Designing a nanobody against Yarrowia ATG10

An arginine offers its long, positively charged side chain from a strand of the target, the ubiquitin-like-conjugating enzyme ATG10 from Yarrowia. Around it lie another arginine, several histidines and a mix of polar and hydrophobic residues.

Target sequence: MEGFEQLQDGWRDDCHVRWRDQNLQITRIGPAHQTAIYDIIWSQIYACPVVYMSCYRDSDPVTLLDDFVTFMAELNVSITPDIAITQGEHPHTGLPVFFLHPCKTRETVDILMQDEEMKGKSEAEVWMESYGRVVGLERRVSK

Starting nanobody: QVQLQESGGGLVQAGGSLRLSCAASGNIDDTYNMGWYRQAPGKEREFVAAIYFVDLTVYADSVKGRFTISRDNAKNTVYLQMNSLKPEDTAVYYCASLLTNYWGQGTQVTVSS

Structure prediction before any mutation:
């Protein structure tokens, strides 16, 4: 989780951010009672960060993939069919979550670190702009 | 790091009430994302209730309407108010930090018929 502590700032006004004990949490509040809780946690199995998404309308959990796609569209996040969203259990809470499958994360970040647009960015910044952005984690541009 | 200590468990008759407390020591922000779990003998630990930083509360279906999670940030403490208790609620109750995966030692709740 090196470098993720520095990603606490620059979020949208509808986001609340917590950094605790090598975990980054971003909570996004939507205009129609949506709550999206993004937990970025180190996976020992894949040796990379993984983003887990707990989604609620009011207090009602979003547990079906088609409903997750609709939920994210309500937050202006387009989940396309080529995005590998998986259902599982949150590693800490045990509750149902969605997560972006971490396959090839290290290889993809290593390739992107060589990109001229990514020059001077940390691995955590590259991860956020590649994997985080795909699921709606966007920091304000050049803020 | 955070240390979590549950209290308020005991023996109660069916239909009764208990209030559990989870006091956190360490980082003042650790009560922001807290949960209650329970484990009966021979069963897997199950989710009971959670309270998140944005005041979102979530409950297991088996306790909705009977249990209420709340917090007092000034005291670094999270509460579980348990009303209309049933023998099926008999378990060891644990509090947990949802973001950091720290767990308390548990407090026994026994509901007699």
């Amino acid at each position: 989780m090196e470098g993720f502590e520095q990603l606490q700032d620059g979020w949208r006004d509808d986001c609340h951010v917590r950094w605790r004990d090598q975990n980054l949490q971003i909570t996004r509040i939507g205009p129609a009672h949506q709550t999206a809780i993004y937990d970025i946690i180190w996976s020992q199995i894949y040796a990379c960060p993984v983003v887990y998404m707990s989604c609620y309308r009011d207090s009602d959990p979003v547990t079906l993939l088609d409903d997750f796609v609709t939920f994210m569209a309500e937050l202006n996040v387009s989940i396309t069919p080529d995005i590998a969203i998986t259902q599982g259990e949150h590693p800490h809470t045990g509750l149902p979550v969605f997560f972006l499958h971490p396959c090839k994360t290290r290889e993809t970040v290593d390739i992107l670190m060589q990109d001229e647009e990514m020059k001077g960015k940390s691995e955590a910044e590259v991860w956020m702009e590649s994997y985080g952005r795909v699921v709606g984690l966007e920091r304000r541009v050049s803020k | 790091q955070v240390q979590l200590q549950e209290s308020g468990g005991g023996l109660v008759q069916a239909g009764g009430s208990l209030r559990l407390s989870c006091a956190a020591s360490g980082n003042i922000d650790d009560t922001y994302n807290m949960g209650w779990y329970r484990q009966a003998p021979g069963k897997e630990r199950e989710f009971v209730a959670a309270i998140y930083f944005v005041d979102l509360t979530v409950y297991a279906d088996s306790v909705k309407g009977r249990f209420t999670i709340s917090r007092d940030n000034a005291k670094n403490t999270v509460y579980l108010q348990m009303n209309s208790l049933k023998p099926e609620d008999t378990a060891v109750y644990y509090c947990a930090s949802l973001l950091t995966n720290y767990w308390g030692q548990g407090t026994q709740v026994t509901v007699s018929s």

All structures and outcomes here are computed predictions, and none comes from an experiment. Numbering is sequential along each chain, with no antibody scheme. Target residues are marked as such; the rest are the nanobody's.

Initially, CDR1 lies against target R18 and R20, CDR2 stretches from target H16 to Y56 and S59, and CDR3 reaches target D21, N23, H92 and T93. Each mutant is made from, and compared with, the best design so far, called the working design.

Problem: Should N33D + V58I be carried forward?

Solution: Yes; they are predicted to boost binding, and this becomes the working design. In CDR1, D33 keeps the hydrogen bond to target Q25 while placing negative charge near the arginines. In CDR2, the longer I58 still rests on target Y56 and also reaches S59. Either could help, although N27 stops packing against target R20.

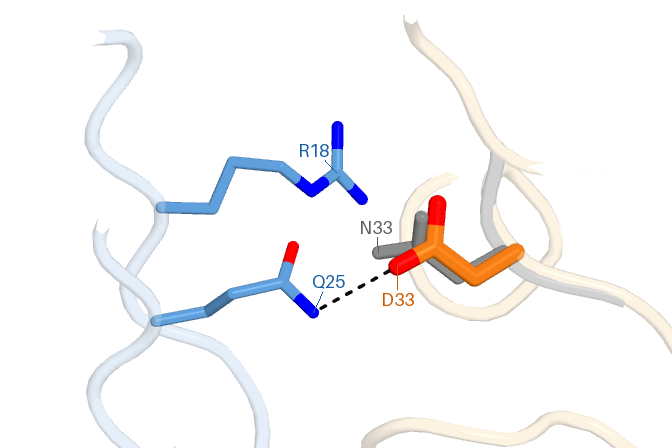
N33D beside target R18 and Q25, with the old side chain gray, the new one orange and target residues blue. These views use one predicted model apiece and draw its polar contacts as dashes; some don't hold up in repeat predictions, and the text doesn't count them.

Problem: How would you sum up the effect of N27F + D30E + I58K + T100A?

Solution: A steep predicted decline, so the working design stays. No reliable pose emerges, leaving only the old contacts as clues. N27 and D30 made a hydrogen bond and a salt bridge to target R20, and T100 touched target R20 and D21. Lysine may also be a poor substitute for I58 against the ring of target Y56.

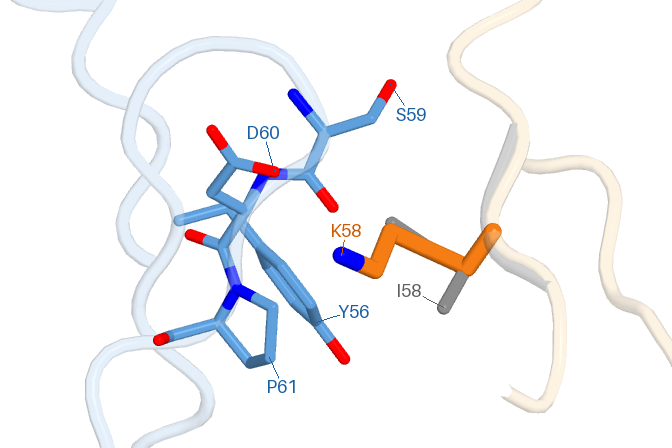
I58K laid onto the earlier pose, near target Y56, S59 and D60.

Problem: How does T31G + L98P + T100S change binding?

Solution: It boosts predicted binding and becomes the working design. In CDR3, P98 gives up a backbone hydrogen bond to target H92 but nestles against H92 and T93, perhaps stiffening the loop. S100 gains a hydrogen bond to target D21, and G31 only grazes the arginines. Y52 also gains a hydrogen bond to target Y56. The credit belongs to the set.

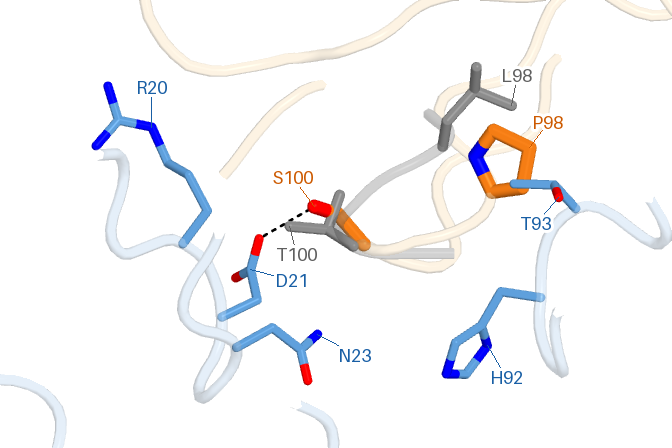
T100S and L98P with target R20, D21, H92 and T93.

Problem: Does D33S + Y52F + L56G belong in the next round?

Solution: No; predicted binding falls sharply, and the complex cannot be placed with confidence. Y52F removes the hydroxyl available to bond with target Y56, L56G removes the side chain covering target T35 and Y56, and serine may be too short to reach target Q25.

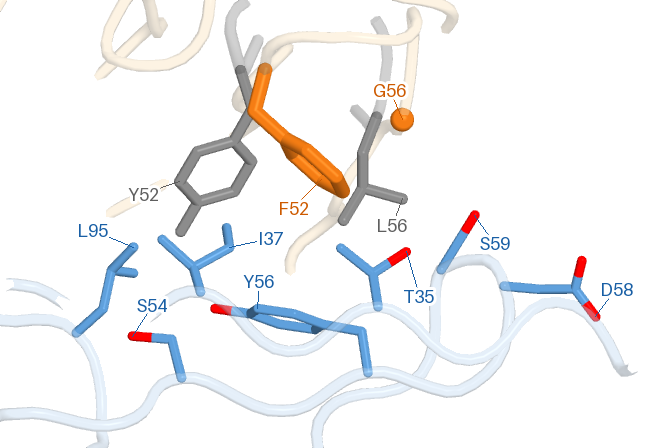
Y52F and L56G with target T35, I37 and Y56.

Problem: What is the binding consequence of Y32N + Y52K + L99I?

Solution: A large predicted decline, and the mutant is dropped. N32 hydrogen-bonds to target R20, but K52 keeps only target I37 and loses Y56. I99 still touches target N23, without leucine's backbone hydrogen bond or its reach to target I41 and H92. These losses plausibly outweigh the new bond.

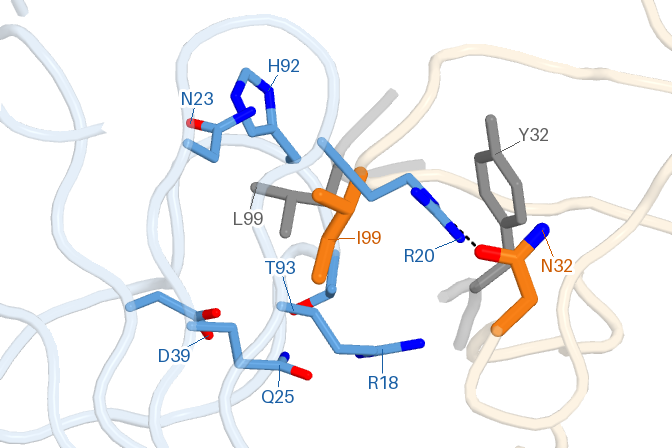
L99I and Y32N with target R20, N23 and H92.

Problem: What does Y32D + F53S do to binding?

Solution: It leaves predicted binding about as is, and the working design stands. D32 adds a salt bridge to target R20, as does D33. Where F53 spread over target H16, R18, Q25 and T27, the small S53 touches only R18. Better charge pairing may offset the lost packing.

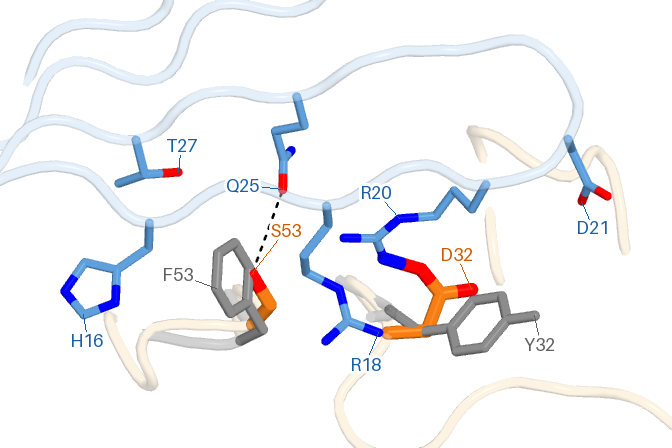
F53S and Y32D with target H16, R18, R20, Q25 and T27.

Problem: Should Y32N + D33E + V54I + L99E go forward?

Solution: No; the set seems to undermine binding severely in the model. N32 bonds to target R20, but the longer E33 loses target Q25, and I54 shifts from target H16 and T27 to I29. E99 bonds to target Q25 yet brings its negative charge close to target D39, a likely source of repulsion.

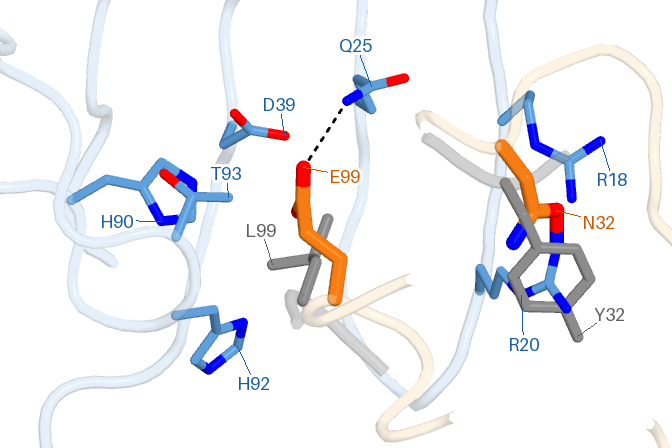
L99E and Y32N with target R20, Q25, D39 and H90.

Problem: How would you describe the effect of D30I + T57E + P98R + L99R?

Solution: A heavy predicted loss with no trustworthy pose, so nothing is kept. D30 only brushed target R18, and T57 bonded to target S59 through its backbone. A likelier problem is putting bulky, positive side chains where P98 and L99 fitted against target H92, close to the target's own arginines.

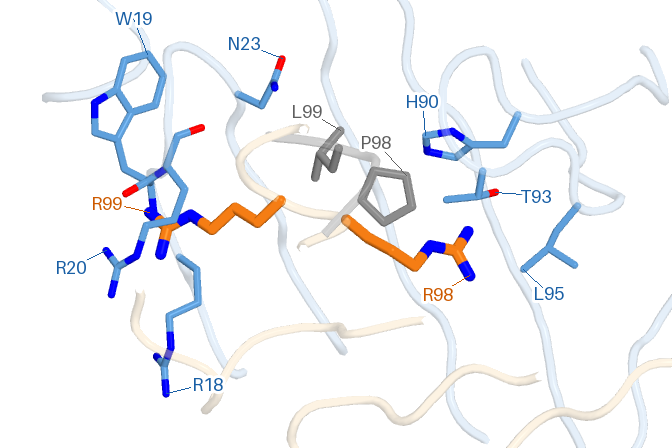
L99R and P98R laid onto the earlier pose, near target R20, N23, H90 and T93.

Problem: Briefly, how does D33P + F53S + L99F + S100G alter binding?

Solution: It erodes predicted binding badly and is set aside. With the pose uncertain, the causes are guesses. P33 and G100 lack the groups that bonded to target Q25 and D21, S53 offers less surface than phenylalanine, and F99 may crowd the space beside target N23.

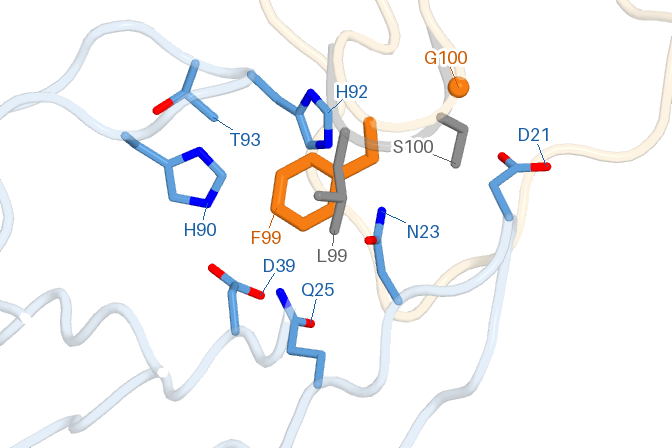
L99F and S100G with target D21, N23, D39 and H92.

Problem: Is F53D + V54H worth keeping?

Solution: No; it is predicted to weaken binding. D53 hydrogen-bonds to target H16 but gives up target R18, Q25 and T27. H54 keeps target H16 and trades T27 for I29, while Y52 loses target Y56. The polar pair may unsettle CDR2.

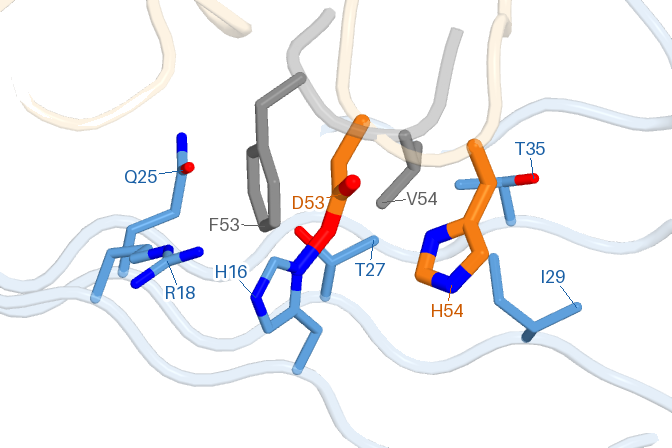
F53D and V54H with target H16, R18, T27 and I29.

Problem: What follows from G31I + F53W?

Solution: Decline, as predicted, so the working design stays. I31 merely skims target R18. W53 keeps target H16 and hydrogen-bonds to Q25, but leaves R18 and T27. The larger ring may fit less well, or CDR1 may miss glycine's flexibility.

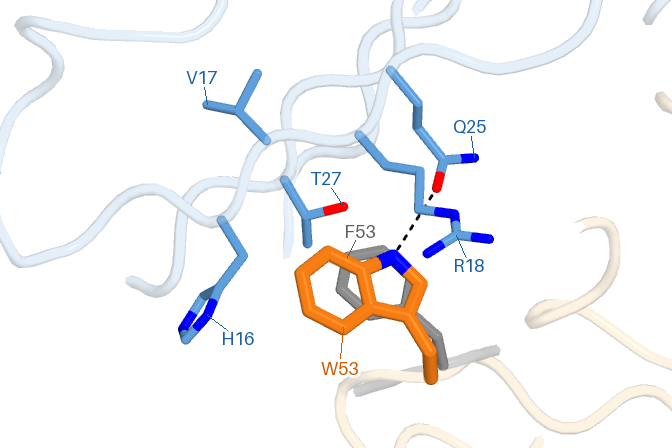
F53W with target H16, R18, Q25 and T27.

Problem: How does L56F + L99I affect binding?

Solution: Predicted binding is about the same, and neither mutation is adopted. F56 extends from target T35 and Y56 to I37, D58 and S59, and framework K64 gains a salt bridge to target D60. I99 touches target N23 and H90 but loses its backbone bond, and Y52 loses target Y56. Gains and losses may cancel.

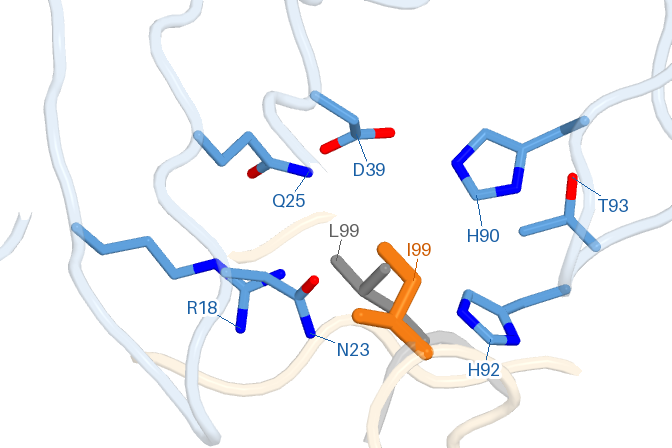
L99I with target N23, H90 and H92.

Problem: Should I28T + Y32D + F53S + N101G advance?

Solution: Yes; predicted binding improves, making this the working design. D32 and D33 form salt bridges with target R20, and D29 with target R18. S53 again touches only target R18, and S100 loses its bond to target D21. Y32D + F53S alone was neutral, so I28T, N101G or both appear to matter. Neither position holds a steady contact before or after, so an indirect effect on loop shape is possible.

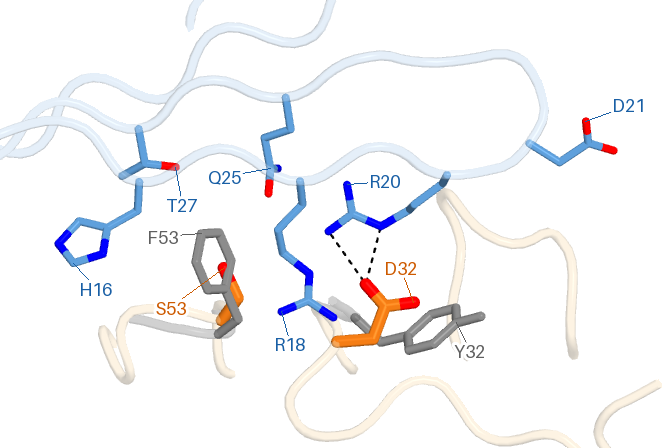
F53S and Y32D with target H16, R18, R20 and Q25.

Problem: How would you summarize L56W + S100D?

Solution: A large predicted decline, and the pair is dropped. W56 widens leucine's footprint to target I37 and D58, bonding to the latter's backbone, and D100 forms a salt bridge with target R20. The contacts explain this poorly, though D30's bond to target R18, D32's packing on target R20 and Y52's bond to target Y56 all disappear.

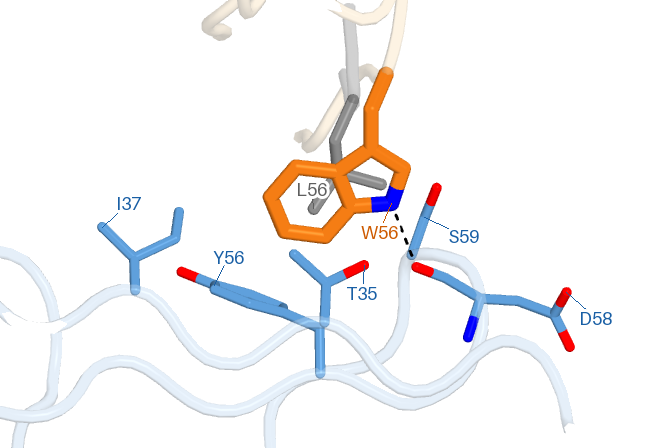
L56W with target T35, I37, Y56, D58 and S59.

Problem: In short, what does D32Y + T57K + P98L do?

Solution: It erodes predicted binding greatly and is not kept. Y32 touches target R20 but cannot pair with its charge; D33 loses its salt bridge too, and D29 swings from target R18 to R20. L98 keeps target T93 but leaves H92, while K57 preserves the backbone bond to target S59. Disrupted charge pairing is a plausible cause.

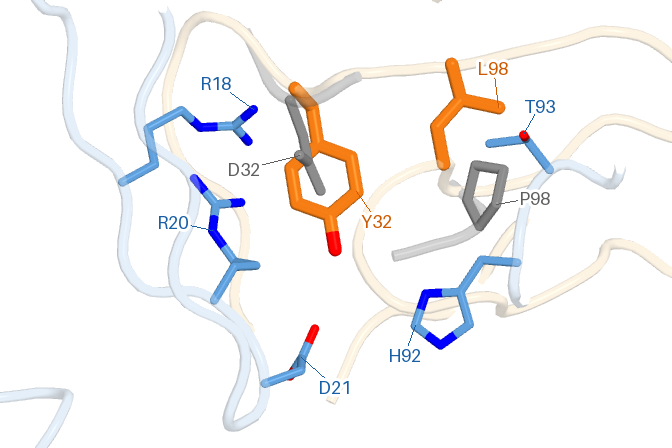
P98L and D32Y with target R18, R20, H92 and T93.

Problem: Should D33T + V54S join the working design?

Solution: No; binding is predicted to weaken sharply. T33 loses the salt bridge to target R20 and scarcely reaches Q25. S54 makes no lasting contact where valine sat on target H16 and T27. Both losses probably contribute.

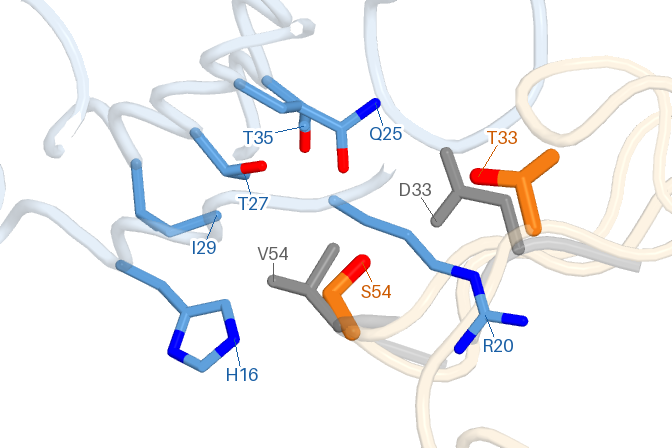
V54S and D33T with target H16, R20, Q25 and T27.

The best design overall carries I28T + T31G + Y32D + N33D + F53S + V58I + L98P + T100S + N101G. It is predicted to bind far better than the start, with a confidently modelled interface.

Final sequence: QVQLQESGGGLVQAGGSLRLSCAASGNTDDGDDMGWYRQAPGKEREFVAAIYSVDLTIYADSVKGRFTISRDNAKNTVYLQMNSLKPEDTAVYYCASPLSGYWGQGTQVTVSS

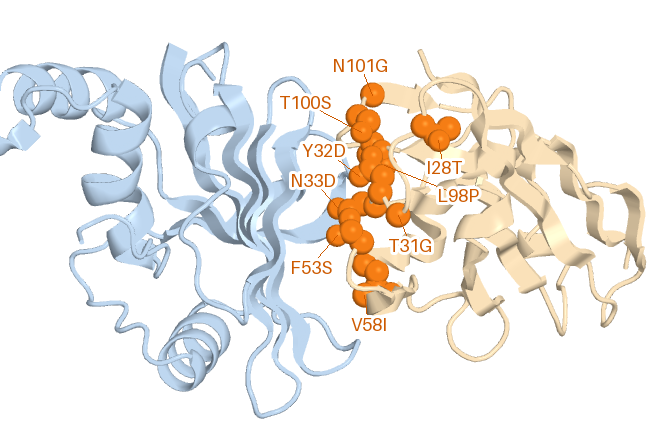
The final complex, with the target pale blue, the nanobody pale orange and side chains that differ from the start as orange spheres.

What does this target want? The predictions favor short acidic side chains in CDR1, with D29 facing target R18, D32 and D33 facing target R20, and D33 also bonding to target Q25. In CDR2 they favor Y52 against target I37 and Y56, V54 on target H16 and T27, and hydrophobic L56 and I58 around target Y56, with the backbone of T57 holding target S59. Position 53 can be small when paired with D32. In CDR3, P98 fits target H92 and T93, and L99 suits the space by target N23 and H90. Framework Y37 and F47 cover target T93 and L95.

The predictions disfavor replacing D33 or V54, putting a charge at 99, and using glycine or tryptophan at 56. These mutations all came in combinations, so each warning is tentative. An extra salt bridge or a wider footprint does not reliably improve predicted binding when established contacts are lost along the way.